# Nanobody mutations against epoxyqueuosine reductase QueH

The target was epoxyqueuosine reductase QueH from Bacillota.

Target sequence: MNKTNYQLLLDEIIDGIVKNNLCPSLLMHSCCAPCSSYCLSYLVKYFSITVLYYNPNISPEEEYYKRVAEQQRLIRELPVENKISFVEGKYEPLKFFKMAEGLEDMPEGGERCFKCYEMRQREAAEYASLHGFDYFTTTLSISPHKNAQVLNETGLRLGEEYGVRYLVSDFKKKGGYQKSIQYSREYCLYRQNYCGCIFSKRNQVFVLKRNGDYNG

Starting nanobody, numbered sequentially rather than by an antibody scheme: EVQLLESGGGEVQPGGSLRLSCAASGFTDVFDSMSWYRQAPGKQREWVSVIIGTTFIVYAESVKGRFTISRDNAKNTLYLQMSSLRAEDTAVYYCAKPGTRLSSSGSRSHRYWGQGTLVTVKP

Backbone model:
Amino acid sequence: MNKTNYQLLLDEIIDGIVKNNLCPSLLMHSCCAPCSSYCLSYLVKYFSITVLYYNPNISPEEEYYKRVAEQQRLIRELPVENKISFVEGKYEPLKFFKMAEGLEDMPEGGERCFKCYEMRQREAAEYASLHGFDYFTTTLSISPHKNAQVLNETGLRLGEEYGVRYLVSDFKKKGGYQKSIQYSREYCLYRQNYCGCIFSKRNQVFVLKRNGDYNG
Amino acid sequence: EVQLLESGGGEVQPGGSLRLSCAASGFTDVFDSMSWYRQAPGKQREWVSVIIGTTFIVYAESVKGRFTISRDNAKNTLYLQMSSLRAEDTAVYYCAKPGTRLSSSGSRSHRYWGQGTLVTVKP
Repeated sequence: MNKTNYQLLLDEIIDGIVKNNLCPSLLMHSCCAPCSSYCLSYLVKYFSITVLYYNPNISPEEEYYKRVAEQQRLIRELPVENKISFVEGKYEPLKFFKMAEGLEDMPEGGERCFKCYEMRQREAAEYASLHGFDYFTTTLSISPHKNAQVLNETGLRLGEEYGVRYLVSDFKKKGGYQKSIQYSREYCLYRQNYCGCIFSKRNQVFVLKRNGDYNG
Repeated sequence: EVQLLESGGGEVQPGGSLRLSCAASGFTDVFDSMSWYRQAPGKQREWVSVIIGTTFIVYAESVKGRFTISRDNAKNTLYLQMSSLRAEDTAVYYCAKPGTRLSSSGSRSHRYWGQGTLVTVKP
């Protein structure tokens, strides 16, 4: 019953930033280029954005680097006035596999995925803290398959742990998911048919709607 | 000048209740989070709860269901209603607010702390 409107909270944060004539630094964890397309277009007006690409869940290695290249291409081609910086996180698939021990057979969206989200958000929080960023956030909340409450609660807790502000979000709002699909068409972004995790790939037919992609 | 002032601490019996307050002043008023932390004798400071606005709240597992965080933005005051208090809740309680100055040229992250208020739950 009591649903937090994360977009309203984000609107209020942005309003305060604009009213005080600020441009805070934002570390944005990106799960994929299509997901980040709307998020970057929306937030670059208000924040000095650095994209962190840290996704140890992606296998095989060639798929990972294909997706990294797509992220970098989107950043180069997006017609925004403020420059967007990019940081490639360390590719750590063994860290993901170790986390997933005992959880391999869980359905997508279950405990394995929640721990995967936390792993990626933790890296973003740590990086943001170490490098003095004002905020960190993640593009994961744009997906209709991902629970915004879990992502925001995890992000806020990690923000307290690392001493850096978490930028609350629900990037599905304001038509964000649909706009990300439009950007994917406009920039011919690589269309993913699974999140990149081999355990999610086993259930590929069941998750044809992930990240706005379909079979191809 | 930035200031956080806690009040409301004291002695209480097990199972009792207390309400802590934290008055905040001097912040650039960007819509932002406020938090409670606590530090028991000989232990590291631990996070208790955080609130953004008046509606988005997260608690540490050890206090969930017993403590309630709230804030009054008009008074710029943070509250912690503590109930069902236990001996392990004995600590100095601190109010905290993110210290990253959003208008500053430095991107240093630091947190502002109050002086603390002592809560003692008698054995």

Every structure and binding outcome here came from computed predictions, not from measurement.

## 1. P98->M

The binder's P98, in CDR3, rested against target R165. In the prediction, the methionine mutant looked like an improvement, and it became the parent. M98 reached target G163 and V164 as well as R165, so the longer, flexible side chain probably covered this loop better.

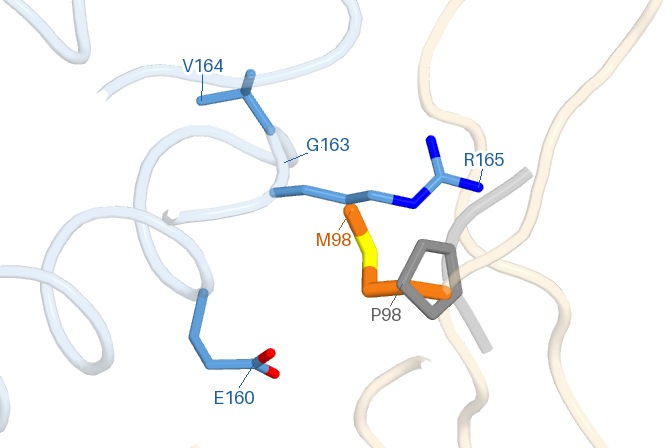
P98->M near target G163, V164 and R165, with the old side chain gray, the new one orange and target residues blue. The close-ups each come from a single predicted structure, whose polar contacts are dashed; some don't hold up in repeat predictions, and the text doesn't count them.

## 2. V58->T

V58 in CDR2 lay against E153 on a target helix. The predicted binding outcome, compared with the parent, was a large loss. No reliable pose emerged. Threonine is close to valine in size, which suggests that a hydroxyl was poorly tolerated in place of a methyl.

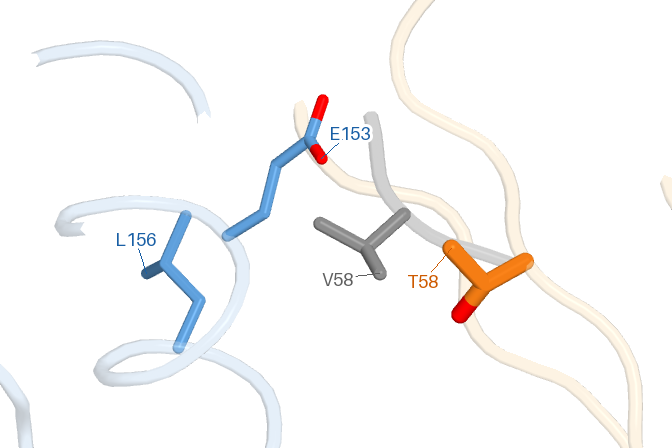
V58->T beside target E153 and L156.

## 3. T100->L and S107->T

In CDR3, T100 hydrogen-bonded to target R165, and S107 to target D134. With both mutations, the modelled association seemed to improve, and this variant became the parent. L100 made a hydrophobic contact with target L22, while T107 had no stable partner. Binder D29 gained a salt bridge to target R165, and binder D32 a hydrogen bond to target Y135. These contacts may all have helped, but neither mutation was tested alone.

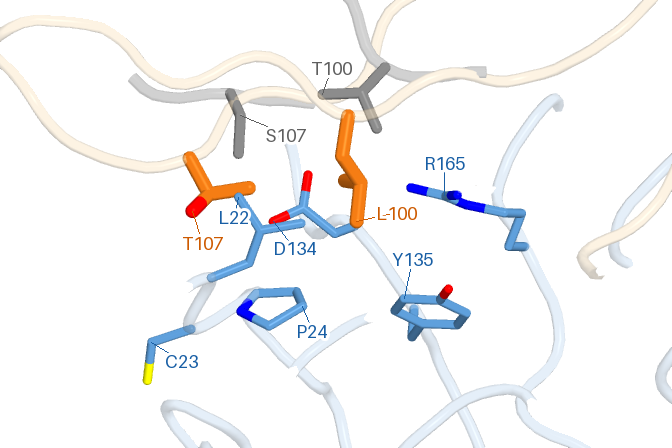
T100->L and S107->T with target L22, D134, Y135 and R165.

## 4. T55->D, F56->V and S109->T

In CDR2, T55 grazed target T4 and L9, while F56 spread across target T4, Y6, L9, N152, E153, L156 and V168. CDR3's S109 hydrogen-bonded to target D134 and R165. After these mutations, predicted affinity was about level with the parent, which was retained. V56 kept only target Y6 and L9, D55 brushed T4, and T109 added a backbone hydrogen bond to D134. Gains in CDR3 may have offset lost packing in CDR2.

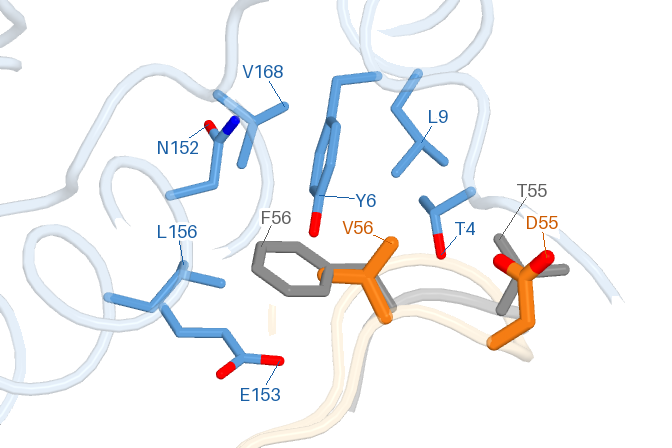
F56->V and T55->D with target T4, Y6, L9 and L156.

## 5. L102->R

L102 in CDR3 had no consistent contact with the target. With arginine there, the target was predicted to be held more weakly. R102 found no partner either, while binder F31 lost target I13 and binder R111 gained a salt bridge to target E160. These shifts did not clearly explain the loss.

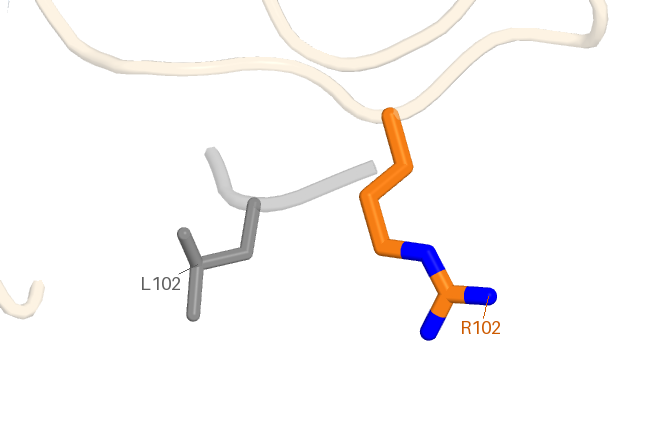
L102->R, with the old binder laid onto the new pose and no target residue near enough to draw.

## 6. S33->F

S33 in CDR1 only skimmed target R165. The phenylalanine mutant looked like a large step backward in predicted binding. F33 leaned on R165, but the binder's D29 salt bridge and D32 hydrogen bond disappeared, as did V50's contact with target L156. The ring may have been too bulky among this parent's neighbouring side chains.

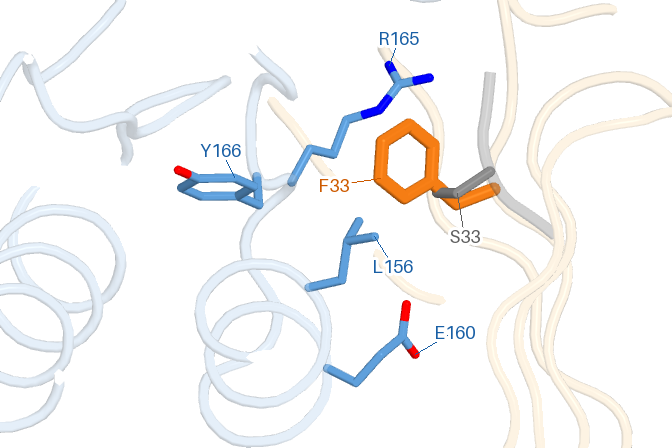
S33->F with target L156, E160, R165 and Y166.

## 7. S33->F and I57->T

The mutation of S33, beside target R165, was paired with one at CDR2's I57, which had no lasting target contact. Against the parent, the computed outcome was a large loss. F33 met target L156 and R165, and T57 stayed unengaged. The binder again lost the D32 hydrogen bond and V50's contact with target L156, consistent with the same crowding.

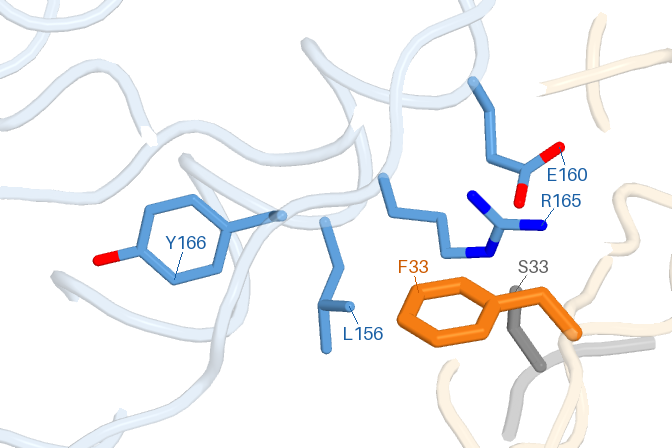
S33->F in the double mutant, with target L156, E160, R165 and Y166.

## 8. M98->S

The parent's M98 lay against target R165. With serine, the modelled association seemed to deteriorate sharply. S98 still touched R165, but binder D29, D32 and S109 lost polar links to target R165, Y135 and D134, respectively. Methionine had now outperformed both proline and serine, suggesting that this site favored nonpolar reach.

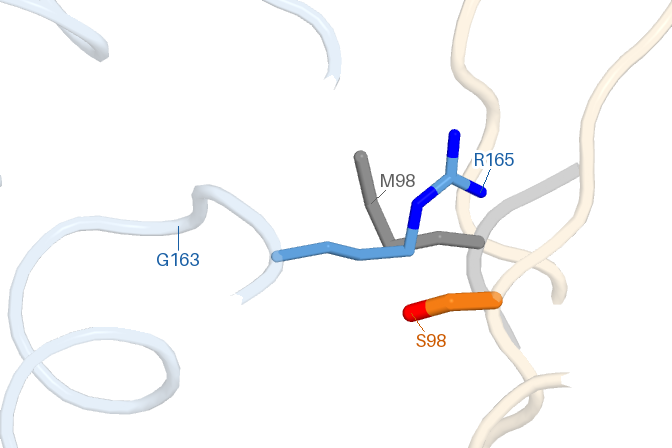
M98->S beside target G163 and R165.

## 9. F31->T, V58->A and S109->T

CDR1's F31 covered target helix residues L9, E12 and I13. Binder V58 touched target E153 and L156, and S109 hydrogen-bonded to target D134 and R165. After these mutations, predicted affinity fell far below the parent's. The binder could not be placed with confidence. Trimming two hydrophobic contacts was a plausible cause, though no single mutation could be blamed.

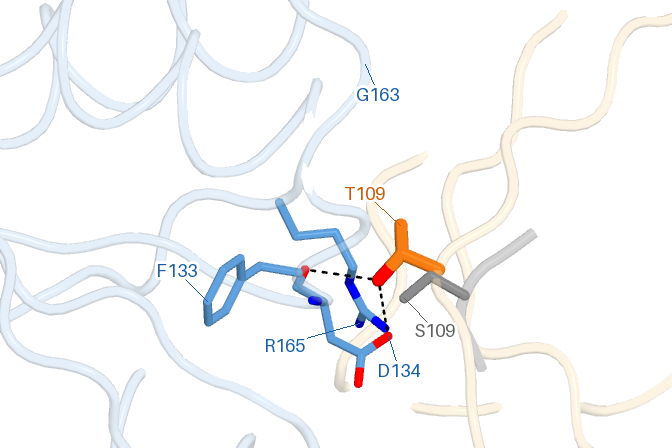
S109->T with target F133, D134, G163 and R165.

## 10. R111->I

R111 in CDR3 lightly touched target G159, E160 and G163. With isoleucine, the expected hold on the target was weaker. I111 settled against target G163, and binder D29 lost its salt bridge. A positive charge may have suited the acidic E160 nearby better than a hydrocarbon did.

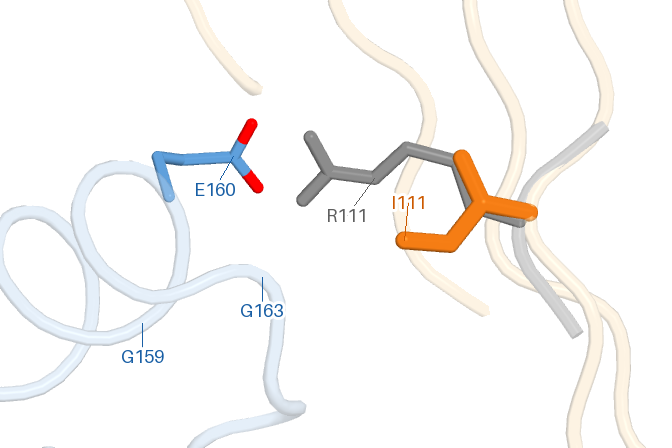
R111->I with target G159, E160 and G163.

## 11. T28->A

T28 in CDR1 made glancing contact with target N20. The alanine mutant looked like a step backward in the prediction. A28 had no stable contact, and binder D29 and D32 lost their links to target R165 and Y135. Threonine may have helped position the CDR1 loop.

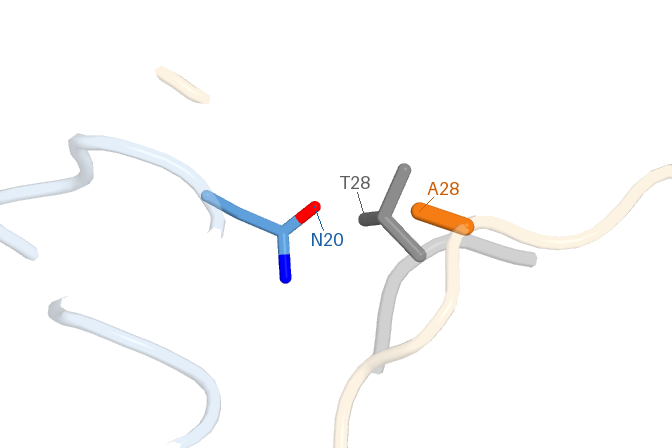
T28->A near target N20.

## 12. F56->I

Binder F56 spanned the target from T4, Y6 and L9 to N152, E153, L156 and V168. Relative to the parent, the computed binding outcome was a large loss. I56 kept only target T4, Y6 and L9, and the binder's D29 and D32 links broke. Reduced coverage probably mattered when nothing compensated for it, although the still smaller valine had been tolerated alongside other mutations in variant 4.

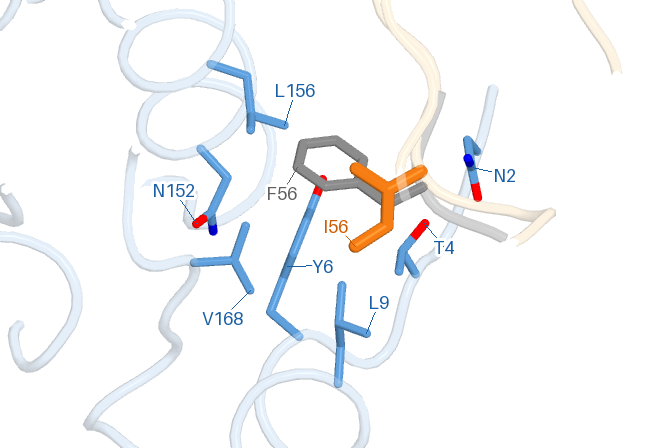
F56->I with target T4, Y6, L9, N152, L156 and V168.

## 13. S109->E

Binder S109 hydrogen-bonded to target D134 and R165. With glutamate, the predicted association seemed to deteriorate. E109 made no lasting contact, and binder D32 lost its bond to target Y135. Repulsion from the target's negatively charged D134 was a likely contributor.

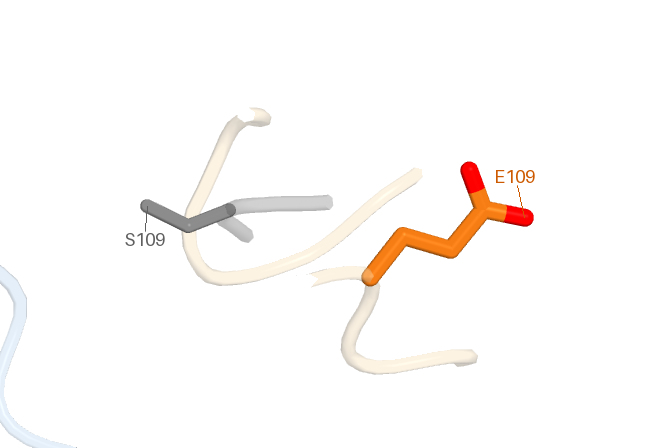
S109->E, with the old binder overlaid on the new pose and no target residue close enough to show.

## 14. R108->N and S109->N

In CDR3, R108 brushed target D134, while S109 bonded to D134 and R165. After both mutations, the binder showed roughly the same predicted affinity, and the parent stayed. N108 hydrogen-bonded to target S129, and N109 to the backbone of target D134. The neutral amides apparently supplied comparable polar contacts.

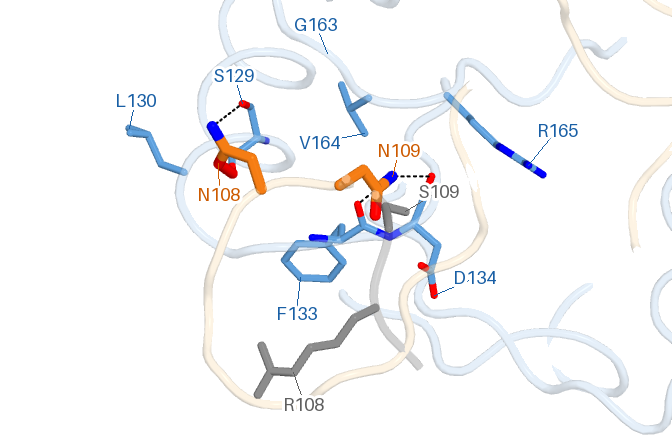
S109->N and R108->N near target S129, D134 and R165, with the old binder laid onto the new pose.

## 15. F31->I and S109->W

Binder F31 sat against target L9, E12 and I13, and S109 bonded to target D134 and R165. With this pair, the target was expected to be held more weakly. I31 lost target L9 but gained a backbone hydrogen bond to R165. W109 pressed against target D134 and R165 without serine's hydrogen bonds, and the binder's D29 and D32 links vanished. Either mutation could have been responsible.

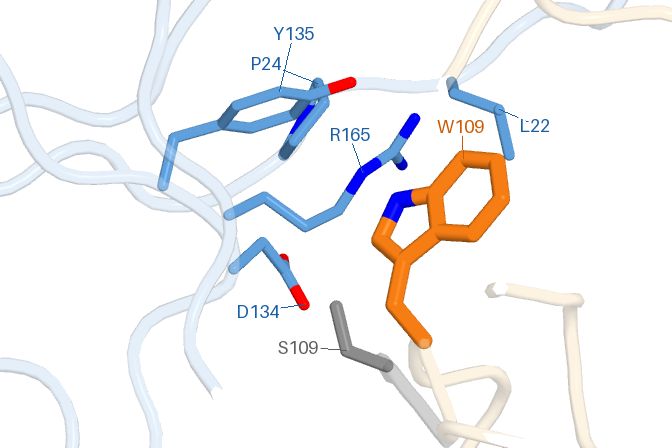
S109->W with target L22, P24, D134, Y135 and R165.

## 16. S33->F, I52->V and F56->V

Binder S33 skimmed target R165, CDR2's I52 touched target L156, and F56 covered the broad target patch around Y6, L9 and L156. The triple mutant looked like an improvement in predicted binding and was kept. F33 lay against target L156, R165 and Y166, while V52 met L9 and V56 met Y6 and L9. In CDR1, V30 picked up target E12 and I13 as F31 moved toward G16. The smaller CDR2 residues may have made room for a ring that had fared badly alone.

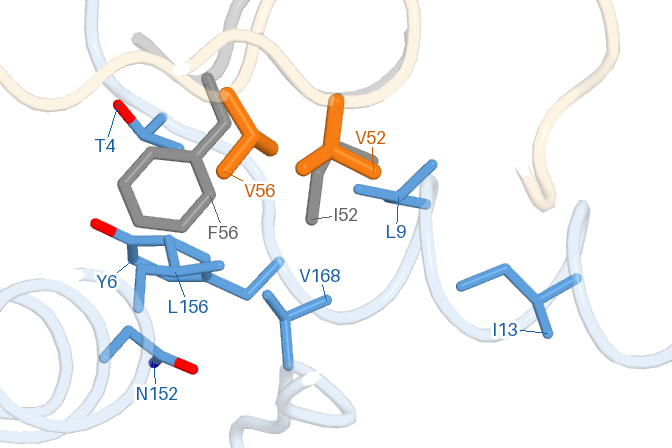
F56->V and I52->V with target Y6, L9, I13 and L156.

## Final design and what the predictions favored

Variant 16 was the best overall, with a confidently modelled interface and far better predicted binding than the start. It carried S33->F, I52->V, F56->V, P98->M, T100->L and S107->T.

Final sequence: EVQLLESGGGEVQPGGSLRLSCAASGFTDVFDFMSWYRQAPGKQREWVSVIVGTTVIVYAESVKGRFTISRDNAKNTLYLQMSSLRAEDTAVYYCAKMGLRLSSSGTRSHRYWGQGTLVTVKP

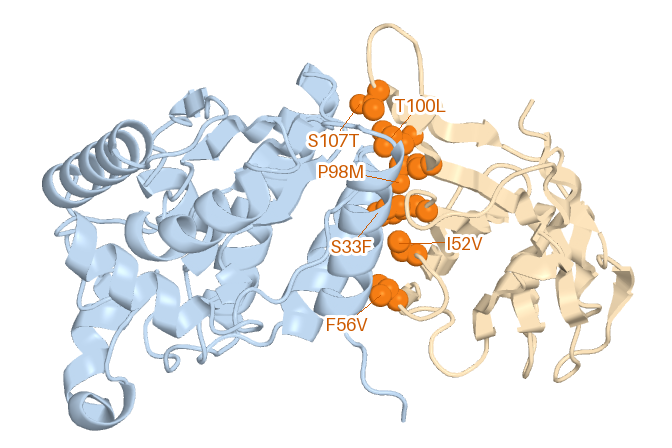
The final complex, with the target pale blue, the binder pale orange and side chains that differ from the start as orange spheres.

The predictions favored hydrophobic cover for the target's helices: binder V30, F31, V52 and V56 along the stretch from Y6 to I17, and F33, W47, V50 and V58 along that from E153 to E160. Binder S35, Y37 and R111 hydrogen-bonded to target E160. On the target's loops, they favored a long nonpolar residue at binder position 98 against G163 to R165, with L100 and T107 together near D134. Small, neutral polar residues suited binder position 109, while T28 and L102 were better left unchanged.

Changes to avoid, by these predictions, were a hydroxyl at binder position 58, serine at 98, an acid at 109 and isoleucine at 111. Adding a ring at 33 or removing the one at 56 was costly alone, and the two were favored only together and alongside valine at 52.